The target is the B3 domain-containing protein from Quillaja saponaria, part of a family best known for plant DNA-binding proteins. The binder is an antibody Fv, one heavy-chain and one light-chain variable domain. The surface it covers mixes three kinds of chemistry: a greasy, aromatic patch, a stretch of exposed backbone beside a leucine, and scattered charges, both acidic and basic. Structures and outcomes alike were computed, not measured in the lab, so every binding effect below is a model's prediction.

Target: MSTKIIIFKKKLSYADVKHKLHLPSRPQKKYLPQIAERCNYVDFDVQYGDEQNKHTFRLKLRYGISDPYKRAVISRGWRQVARDKGFREGDELIFYKVEGDCVNFKFEVLRKMMFFGQEIWGTCLGA

Starting design, the first baseline: VH: QVQLVQSGGEVKKPGASVKVSCKASGYDVLNLFISWVRQAPGQGLEWMGWIYLKSGLTNYEQKFQGRVTMTTDTSTGTAYMELRSLTSDDTAVYYCARIHVYPIGDDVYLIIDVWGQGTTVTVSS VL: DIQLTQSPDSLAVSLGERATINCKSSQSFVYSSSGKSYFAWYQQKPGQPPKLLIYWDSTLYSGVPDRFSGSGSGTDFTLTISSLQAEDVAVYYCQQEDDGTFTFGGGTKVDIK

Folding the sequences together gives this model.
Amino acid sequence: MSTKIIIFKKKLSYADVKHKLHLPSRPQKKYLPQIAERCNYVDFDVQYGDEQNKHTFRLKLRYGISDPYKRAVISRGWRQVARDKGFREGDELIFYKVEGDCVNFKFEVLRKMMFFGQEIWGTCLGA
Amino acid sequence: QVQLVQSGGEVKKPGASVKVSCKASGYDVLNLFISWVRQAPGQGLEWMGWIYLKSGLTNYEQKFQGRVTMTTDTSTGTAYMELRSLTSDDTAVYYCARIHVYPIGDDVYLIIDVWGQGTTVTVSS
Amino acid sequence: DIQLTQSPDSLAVSLGERATINCKSSQSFVYSSSGKSYFAWYQQKPGQPPKLLIYWDSTLYSGVPDRFSGSGSGTDFTLTISSLQAEDVAVYYCQQEDDGTFTFGGGTKVDIK
């Protein structure tokens, strides 16, 4: 019963790593943090992989386009986490929830590495 | 979530071999590294080696080189550890465990994080 | 070859008091600019497999109570339980990873005084 519900996946761009995480155009919107009426943002807690500590991020919508989620971004603490974990352009981010856990958001950033001559994927931990 | 289920306990005579299985379940099980760790009665933990399920690549602790063989069955997501030429000193609980791989910069850090339930192997005459 | 020496071998601590477990590595391994070591702590209760508590010398594993903390540098590492609970009675092991190999300490048994 511990199935991941993937809200979105994306390959990190330079802008994502250096500034703000840009949502892809087709996230599973019903699982995103809810934004109150007359607001264009919400702050939410997220865990990185299997770490106990939580981070607080901000999901912010962009008005003036027909689909405000098309240019939505995650900020507030994102850049610090990206720096601390050593995220790079081309790494793959997965943003998700665990089935049965309606409160906690999680994400992982995966990097392809060569290890003992094998191509493997690992969860970024540090710079 | 990854879960590891091991084969049942065994009683062996000195000189025999034992083969313990470890079935991984969960998502993407073929990208798992499986470590084998044993613990003699009243003793600490002793790392034996690991195997990468996808390719069968192994890395054995020097003490066990030549006596241990680790293999995989990719169709079932199962790792195996065979220990040959058993003595009473090989009486122990044998654990399989997942190794989680973490890039840190350009380096790779390995962490043993999810453990199987253990398999008791008793070597007695 | 790396050797890890834990001290003490056993420790009795009153409920709610601090427990401190030390681990000394025969070699120092600092692999990144962070200054952190590939060092971990495990808890094992009788009849159970070990459970990961702390990795990368001080990072708390998911589901582990925050009364557990890890610290250290160079060759000397410490696991601290800030307020011992009844469920913390166990054997604790340190562990170091080096280039795909693992070494465990000899263990420290923690009991209630």

Residues were numbered sequentially along each chain, not by an antibody scheme. In the starting design, heavy-chain Phe33, Trp50 and Tyr52 lay over target Phe115, Phe116 and Ile120. The third heavy-chain loop (CDR-H3) ran along target Thr123, Leu125 and Gly126, with several backbone hydrogen bonds. Heavy-chain Arg98 and Asp106 formed salt bridges with target Asp50 and Arg88, and the light chain covered Leu125 and the Asp50 loop.

## Design 1: heavy-chain 104 and 105

The swaps were heavy-chain isoleucine 104 to valine and glycine 105 to proline, neighbors in CDR-H3. Ile104 packed on target Leu125 and Gly126; Gly105 made backbone hydrogen bonds to Arg111 and Gly126. After both swaps, the binder was predicted to show a large loss in affinity relative to the baseline, which stayed unchanged. The model settled on no reliable pose, so the new contacts can't be read. Proline's stiff backbone, with less capacity for hydrogen bonding, probably suited position 105 poorly, though valine was not tested alone.

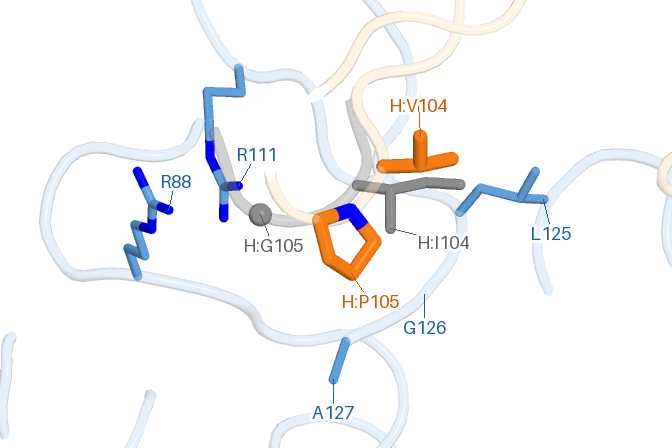
Heavy-chain isoleucine 104 to valine and glycine 105 to proline, old side chains in gray and new ones in orange, near target Arg111, Leu125 and Gly126 in blue. In every panel, a dashed line is a polar contact in that particular model; some don't hold up in repeat predictions, and the text doesn't count them.

## Design 2: heavy-chain 102 and 104

Here heavy-chain tyrosine 102 became glutamate and isoleucine 104 became phenylalanine. Tyr102 lay against target Thr123 and Leu125, and Ile104 against Leu125 and Gly126. Following these swaps, the binder was predicted to bind the target much more weakly, and the baseline stood. Again the pose was too uncertain to interpret. A negative charge beside greasy Leu125 is a plausible cause, but the larger side chain at 104 may have contributed.

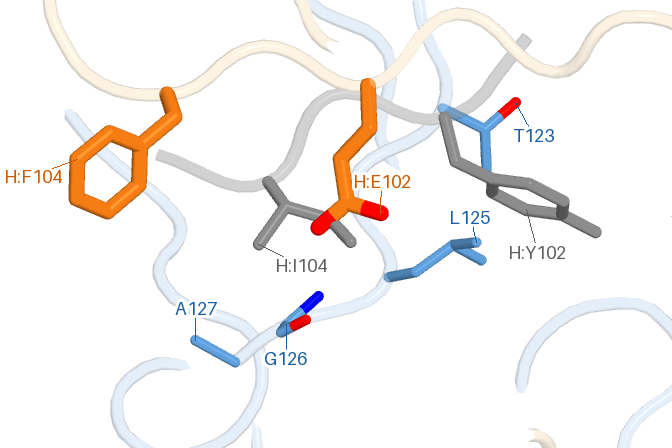
Heavy-chain tyrosine 102 to glutamate and isoleucine 104 to phenylalanine, near target Thr123, Leu125 and Gly126.

## Design 3: heavy-chain 103 and light-chain 62

Heavy-chain proline 103 to histidine was paired with light-chain serine 62 to arginine. Pro103, in CDR-H3, packed on target residues from Arg111 to Cys124 and made a backbone hydrogen bond with Leu125. Ser62, in the second light-chain loop, sat on Asp50. In this variant, the interaction with the target was predicted to be strengthened, and both swaps entered the baseline. His103 hydrogen-bonded to Arg111 and gained a backbone hydrogen bond with Thr123, while Arg62 added a salt bridge with Asp50. Gly105 lost its backbone hydrogen bond to Arg111. The added polar contacts may explain the gain, but the two swaps can't be separated.

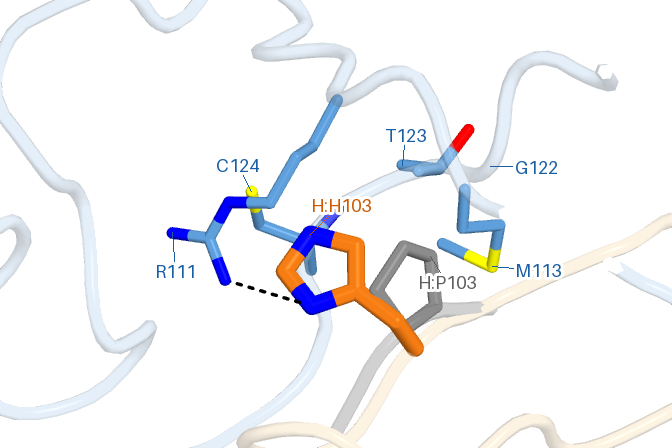
Heavy-chain proline 103 to histidine, near target Arg111, Met113, Thr123 and Cys124.

## Design 4: heavy-chain 33 and light-chain 100

Heavy-chain phenylalanine 33 to tyrosine came with light-chain glycine 100 to methionine. Phe33, in the first heavy-chain loop, packed on target Phe115 and Ile120; Gly100, in the third light-chain loop, only grazed Phe115. In comparison to the baseline, the binder carrying both was predicted to show a large loss of affinity for the target, so neither was kept. No trustworthy pose emerged. Either a hydroxyl placed in a greasy contact or the much bulkier methionine could be responsible.

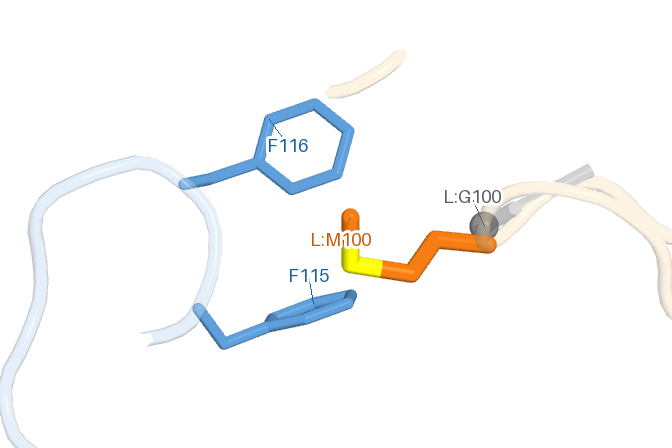
Light-chain glycine 100 to methionine, laid onto the earlier design's pose, near target Phe115 and Phe116.

## Design 5: heavy-chain 52 and 110

The swaps were heavy-chain tyrosine 52 to methionine and leucine 110 to valine. Tyr52, in the second heavy-chain loop, packed on target Gln118 and Ile120, and Leu110, in CDR-H3, on Phe115. So, the variant versus the baseline: the two were predicted to bind about the same, and the baseline was left as it was. Met52 packed on Phe115 and Gln118, and Val110 stayed on Phe115. Greasy side chains of different shapes seemed interchangeable here.

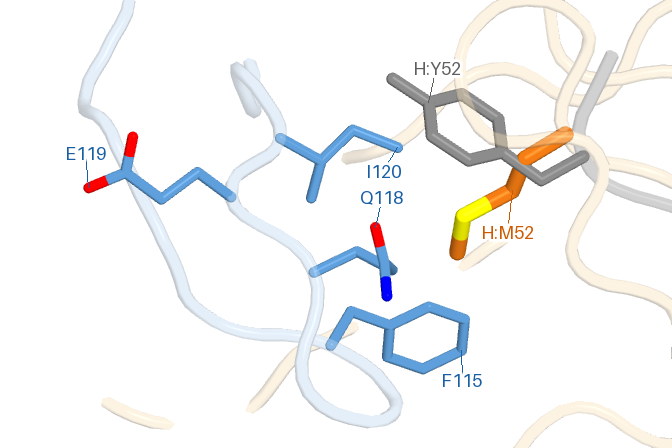
Heavy-chain tyrosine 52 to methionine, near target Phe115, Gln118 and Ile120.

## Design 6: heavy-chain 104 and 105

Heavy-chain isoleucine 104 became phenylalanine and glycine 105 became aspartate. Ile104 still packed on target Leu125 and Gly126, and Gly105 held a backbone hydrogen bond with Gly126. After these swaps, the binder was predicted to show a large loss in affinity relative to the baseline, which did not change. The contacts could not be modelled with confidence. Two larger side chains, one of them charged, may simply have been too much where the loop lay close to the target.

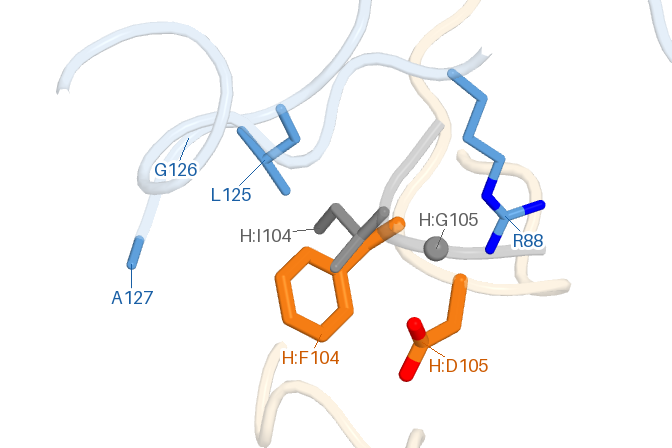
Heavy-chain isoleucine 104 to phenylalanine and glycine 105 to aspartate, near target Leu125, Gly126 and Ala127.

## Design 7: heavy-chain 33 and 102

Phenylalanine 33 to tyrosine was combined with tyrosine 102 to tryptophan, both in the heavy chain. Phe33 contacted target Phe115 and Ile120; Tyr102 contacted Thr123 and Leu125. Following the two swaps, this binder was predicted to bind the target much more weakly, and the baseline was retained. The model could not place the interface reliably. The added hydroxyl at 33 and the extra bulk at 102 are both suspects.

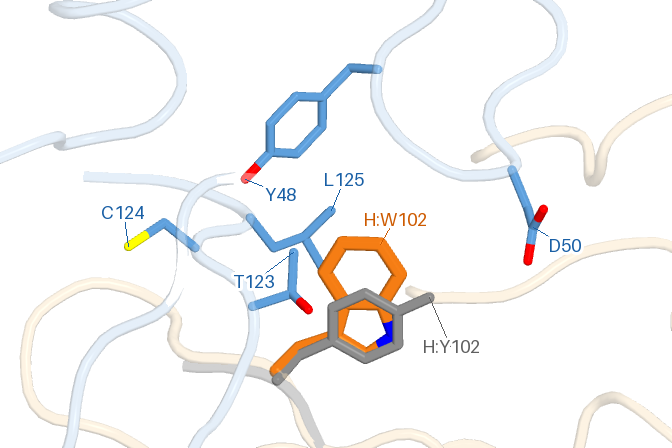
Heavy-chain tyrosine 102 to tryptophan, near target Asp50, Thr123 and Leu125.

## Design 8: heavy-chain 102 and light-chain 56

Heavy-chain tyrosine 102 became leucine and light-chain tryptophan 56 became isoleucine. Both old side chains packed on target Leu125, Tyr102 also touching Thr123 and Trp56 also touching Gly126. In this variant, the interaction with the target was predicted to be weakened, and the baseline stayed put. Leu102 made only marginal contact, Ile56 had none that lasted, and heavy-chain Tyr109 also came away from Leu125. Losing broad aromatic cover over Leu125 is the likely reason.

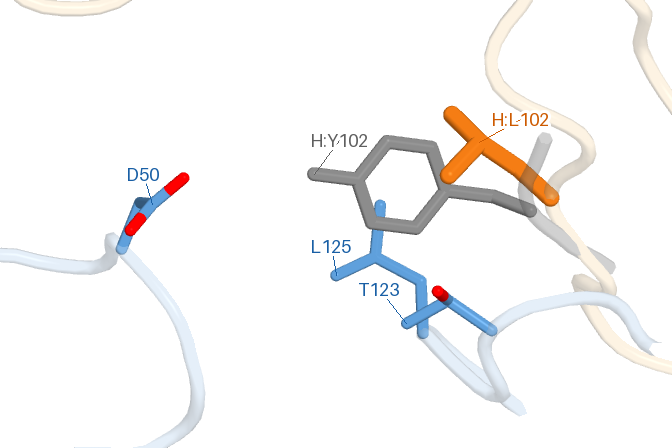
Heavy-chain tyrosine 102 to leucine, near target Thr123 and Leu125.

## Design 9: heavy-chain 52, 105 and 109

Three heavy-chain swaps came together: tyrosine 52 to arginine, glycine 105 to phenylalanine and tyrosine 109 to glutamine. Tyr52 packed on target Gln118 and Ile120, Gly105 shared a backbone hydrogen bond with Gly126, and Tyr109 lay on Leu125. In comparison to the baseline, the binder carrying all three was predicted to show a large loss of affinity for the target; none was kept. Arg52 hydrogen-bonded to Gln118 and to the backbone of Glu119, and Phe105 kept the bond with Gly126 while packing on Ala127. Gln109 lost its contact. Replacing greasy contacts with polar ones may have cost affinity, but the contacts don't fully account for so large a drop.

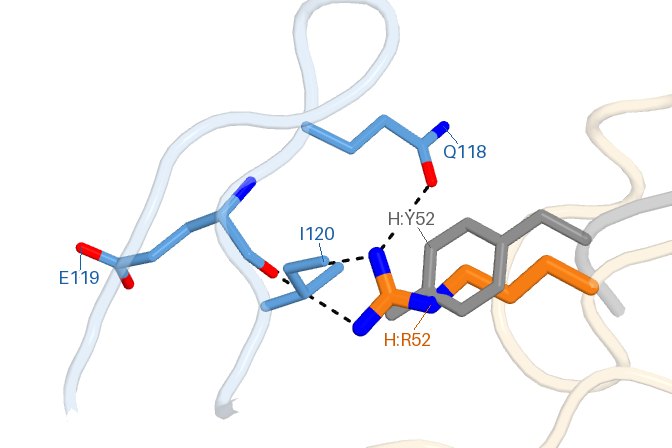
Heavy-chain tyrosine 52 to arginine, near target Gln118, Glu119 and Ile120.

## Design 10: heavy-chain 104 and 105

Heavy-chain isoleucine 104 to phenylalanine was joined by glycine 105 to valine. Ile104 packed on target Leu125 and Gly126, and Gly105 held its backbone hydrogen bond with Gly126. So, the variant versus the baseline: the variant was predicted to bind more weakly, and the baseline remained. Phe104 shifted to Gly126 and Ala127, Val105 made only slight contact and lost the backbone bond, and the salt bridge between heavy-chain Asp106 and target Arg88 disappeared. The added bulk probably disturbed this part of the loop.

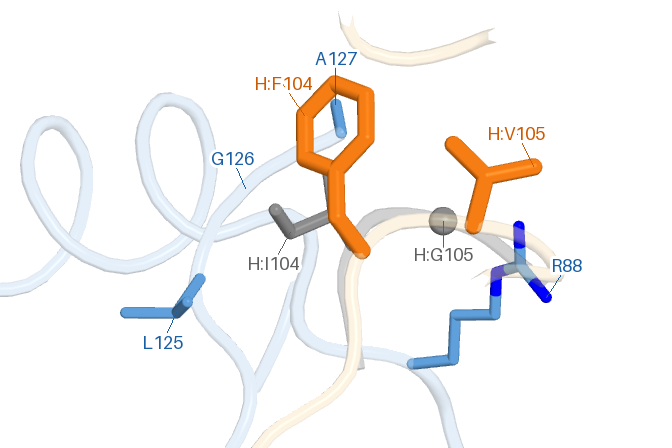
Heavy-chain isoleucine 104 to phenylalanine and glycine 105 to valine, near target Arg88, Leu125, Gly126 and Ala127.

## Design 11: heavy-chain 57 and 103, light-chain 62

The swaps were heavy-chain leucine 57 to alanine, heavy-chain histidine 103 to alanine and light-chain arginine 62 to serine. Leu57 packed on target Phe116 and Gln118, His103 hydrogen-bonded to Arg111, and Arg62 formed the salt bridge with Asp50. After these swaps, the binder was predicted to show a gain in affinity over the baseline, and all three were carried forward. Ala103 kept the backbone hydrogen bonds with Thr123 and Leu125, and Gly105 regained its own to Arg111. The smaller alanine may have let the loop settle better, though no single swap can be credited.

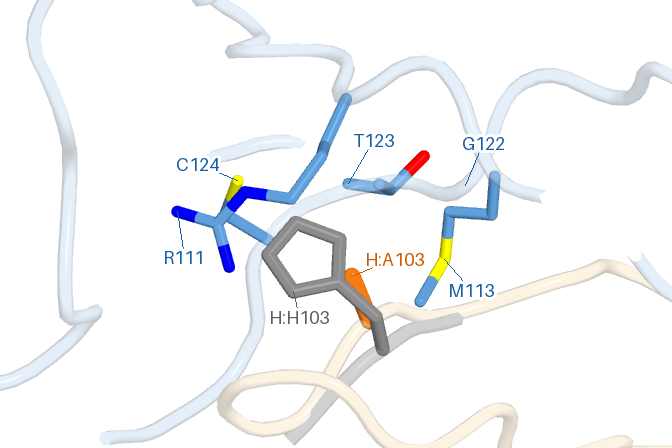
Heavy-chain histidine 103 to alanine, near target Arg111, Met113, Thr123 and Cys124.

## Design 12: heavy-chain 103 and light-chain 39

Heavy-chain alanine 103 became proline, the starting residue, and light-chain phenylalanine 39 became leucine. Ala103 packed on target Arg111 and Met113 and made backbone hydrogen bonds with Thr123 and Leu125; Phe39, in the first light-chain loop, had no lasting target contact. Following these swaps, the binder was predicted to bind the target much more weakly, so the baseline kept Ala103 and Phe39. Pro103 touched more residues but lost the backbone bond with Thr123, and heavy-chain Arg98 let go of Asp50. Proline's limited backbone hydrogen bonding fits this result, though Leu39 may have played a part.

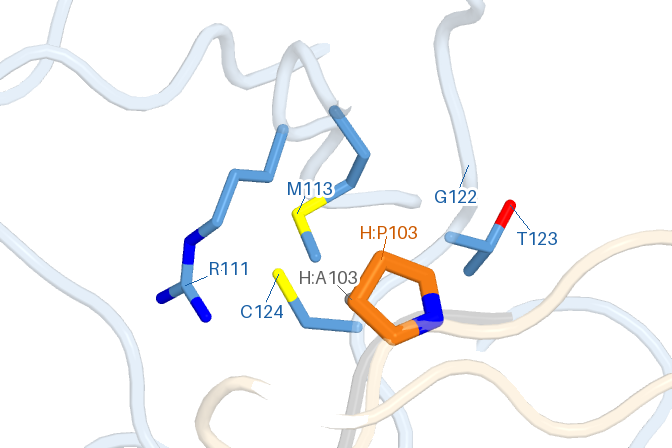
Heavy-chain alanine 103 to proline, near target Arg111, Gly122, Thr123 and Cys124.

## Design 13: heavy-chain 100 and light-chain 59

Heavy-chain histidine 100 to arginine was paired with light-chain threonine 59 to lysine. His100, in CDR-H3, hydrogen-bonded to target Thr123, and Thr59, in the second light-chain loop, packed on Glu51. In this variant, the interaction with the target was predicted to be strengthened, and both swaps joined the baseline. Arg100 formed salt bridges with Asp50 and Glu108, taking over from Arg98, and Lys59 formed one with Glu51 despite lying near the like-charged Lys85. Positive charge facing an acidic region is the likely reason, without showing which swap mattered more.

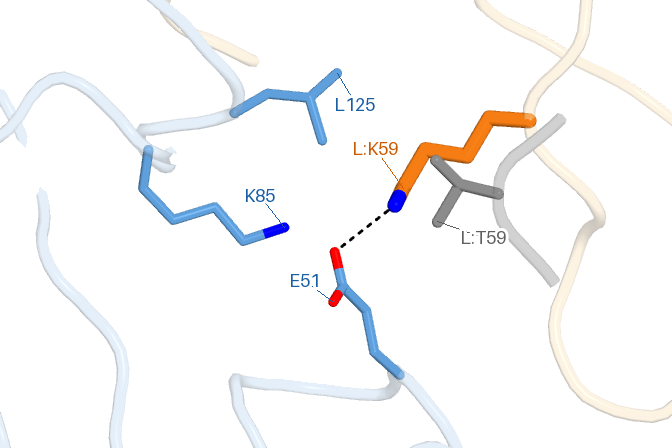
Light-chain threonine 59 to lysine, near target Glu51, Lys85 and Leu125.

## Design 14: heavy-chain 52, 101 and 102

Three conservative heavy-chain swaps were made: tyrosine 52 to phenylalanine, valine 101 to leucine and tyrosine 102 to phenylalanine. Tyr52 packed on target Gln118 and Ile120, Val101 on Gly122, and Tyr102 on Thr123 and Leu125. In comparison to the baseline, the binder carrying them was predicted to show about the same affinity for the target, and the baseline was not replaced. Phe52 kept Gln118, Leu101 moved to Ile120 while keeping its backbone bond with Thr123, and Phe102 held both its contacts. The two tyrosine hydroxyls appeared to matter little.

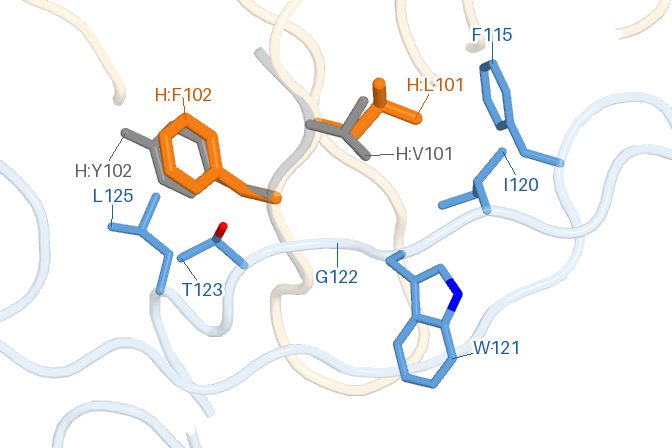
Heavy-chain valine 101 to leucine and tyrosine 102 to phenylalanine, near target Ile120, Gly122, Thr123 and Leu125.

## Design 15: heavy-chain 59 and 104

Heavy-chain asparagine 59 became methionine and isoleucine 104 became alanine. Asn59, in the second heavy-chain loop, packed on target Phe116, and Ile104 on Leu125. So, the variant versus the baseline: the variant was predicted to bind more weakly, and the baseline held. Met59 stayed on Phe116, but heavy-chain Trp50 lost its contact there, and Ala104 hardly reached Leu125. Alanine was probably too small to cover that leucine.

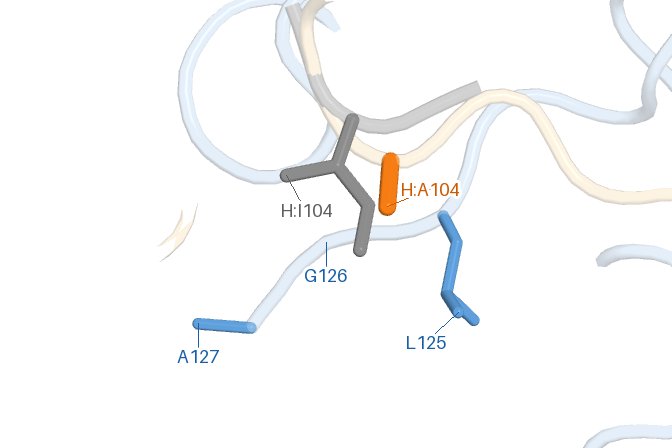
Heavy-chain isoleucine 104 to alanine, near target Leu125 and Gly126.

## Design 16: heavy-chain 100 and light-chain 33

Heavy-chain arginine 100 became valine and light-chain serine 33 became tyrosine. Arg100 held the salt bridges with target Asp50 and Glu108, and the side chain of Ser33, in the first light-chain loop, hydrogen-bonded to the backbone of Ala127. After both swaps, the binder was predicted to show near parity in affinity with the baseline, which was kept. Neither new residue made a steady target contact. The lost polar contacts may have been worth little on balance, as charged groups must give up water to pair.

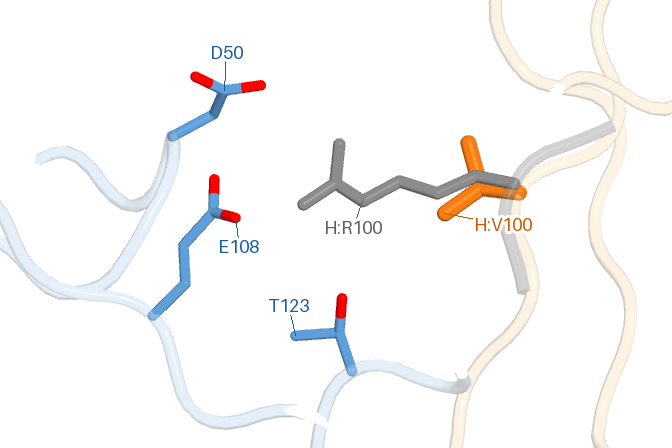
Heavy-chain arginine 100 to valine, near target Asp50, Glu108 and Thr123.

## Design 17: heavy-chain 33 and 57, light-chain 37

Heavy-chain phenylalanine 33 became isoleucine, heavy-chain alanine 57 became leucine and light-chain serine 37 became asparagine. Phe33 packed on target Phe115 and Ile120, Ala57 on Gln118, and Ser37 had no steady contact. Following these swaps, the binder was predicted to bind the target about as strongly as before, and the baseline stood. Ile33 kept Ile120, Leu57 packed on Phe116, and heavy-chain Ser55 lost its hydrogen bond to Gln118. Greasy contacts gained and lost seem to have roughly balanced.

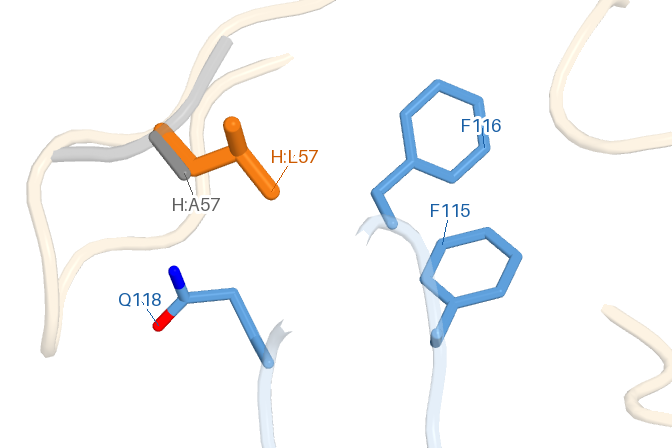
Heavy-chain alanine 57 to leucine, near target Phe115, Phe116 and Gln118.

## The best design and what this target wants

The best design overall was Design 13, with a large predicted gain over the start. It differed from the start by heavy-chain Ala57, Arg100 and Ala103, and light-chain Lys59.

Best design: VH: QVQLVQSGGEVKKPGASVKVSCKASGYDVLNLFISWVRQAPGQGLEWMGWIYLKSGATNYEQKFQGRVTMTTDTSTGTAYMELRSLTSDDTAVYYCARIRVYAIGDDVYLIIDVWGQGTTVTVSS VL: DIQLTQSPDSLAVSLGERATINCKSSQSFVYSSSGKSYFAWYQQKPGQPPKLLIYWDSKLYSGVPDRFSGSGSGTDFTLTISSLQAEDVAVYYCQQEDDGTFTFGGGTKVDIK

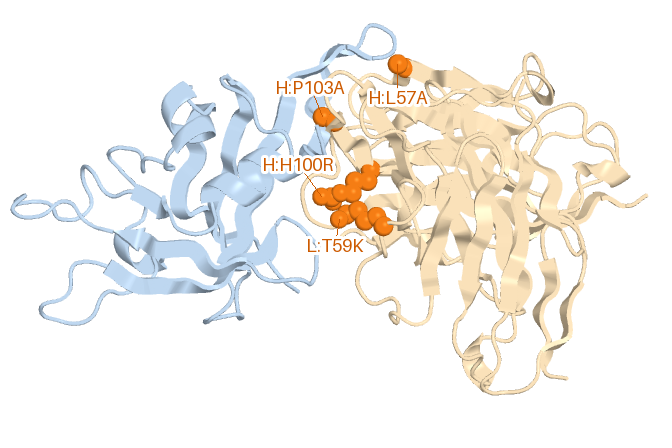
The whole complex, target in pale blue and binder in pale orange, with the side chains that differ from the start shown as orange spheres.

The predictions favor a CDR-H3 that lies close along target Thr123, Leu125 and Gly126. Heavy-chain 105 is best left as glycine: proline, aspartate, phenylalanine and valine all appeared in weaker designs, though always with other swaps. At 104, isoleucine looks well sized for Leu125, since valine, phenylalanine and alanine also came only with losses. Position 102 wants a flat aromatic ring; phenylalanine could stand in for tyrosine, while glutamate, leucine and tryptophan came with losses. At 103, alanine is favored, and a return to proline is best avoided.

Over Phe115, Phe116 and Ile120, the binder needs greasy side chains, with some freedom of shape. Heavy-chain 33 accepted isoleucine for phenylalanine, but tyrosine appeared in two large losses, each with a companion swap. Position 52 accepted methionine or phenylalanine, and arginine came with a large loss. Position 57 worked with alanine or leucine.

On the light chain, Trp56 is worth keeping over Leu125, with the caution that its one replacement was tested alongside another. Positive charge near Asp50, Glu51 and Glu108 is reasonable, as with light-chain Lys59, but it is not a proven driver: heavy-chain Arg100 could become valine with little predicted change, and light-chain Arg62 was given up in a design that improved. The predictions favor securing the greasy cover and the close-lying loop first, and treating salt bridges as a possible extra.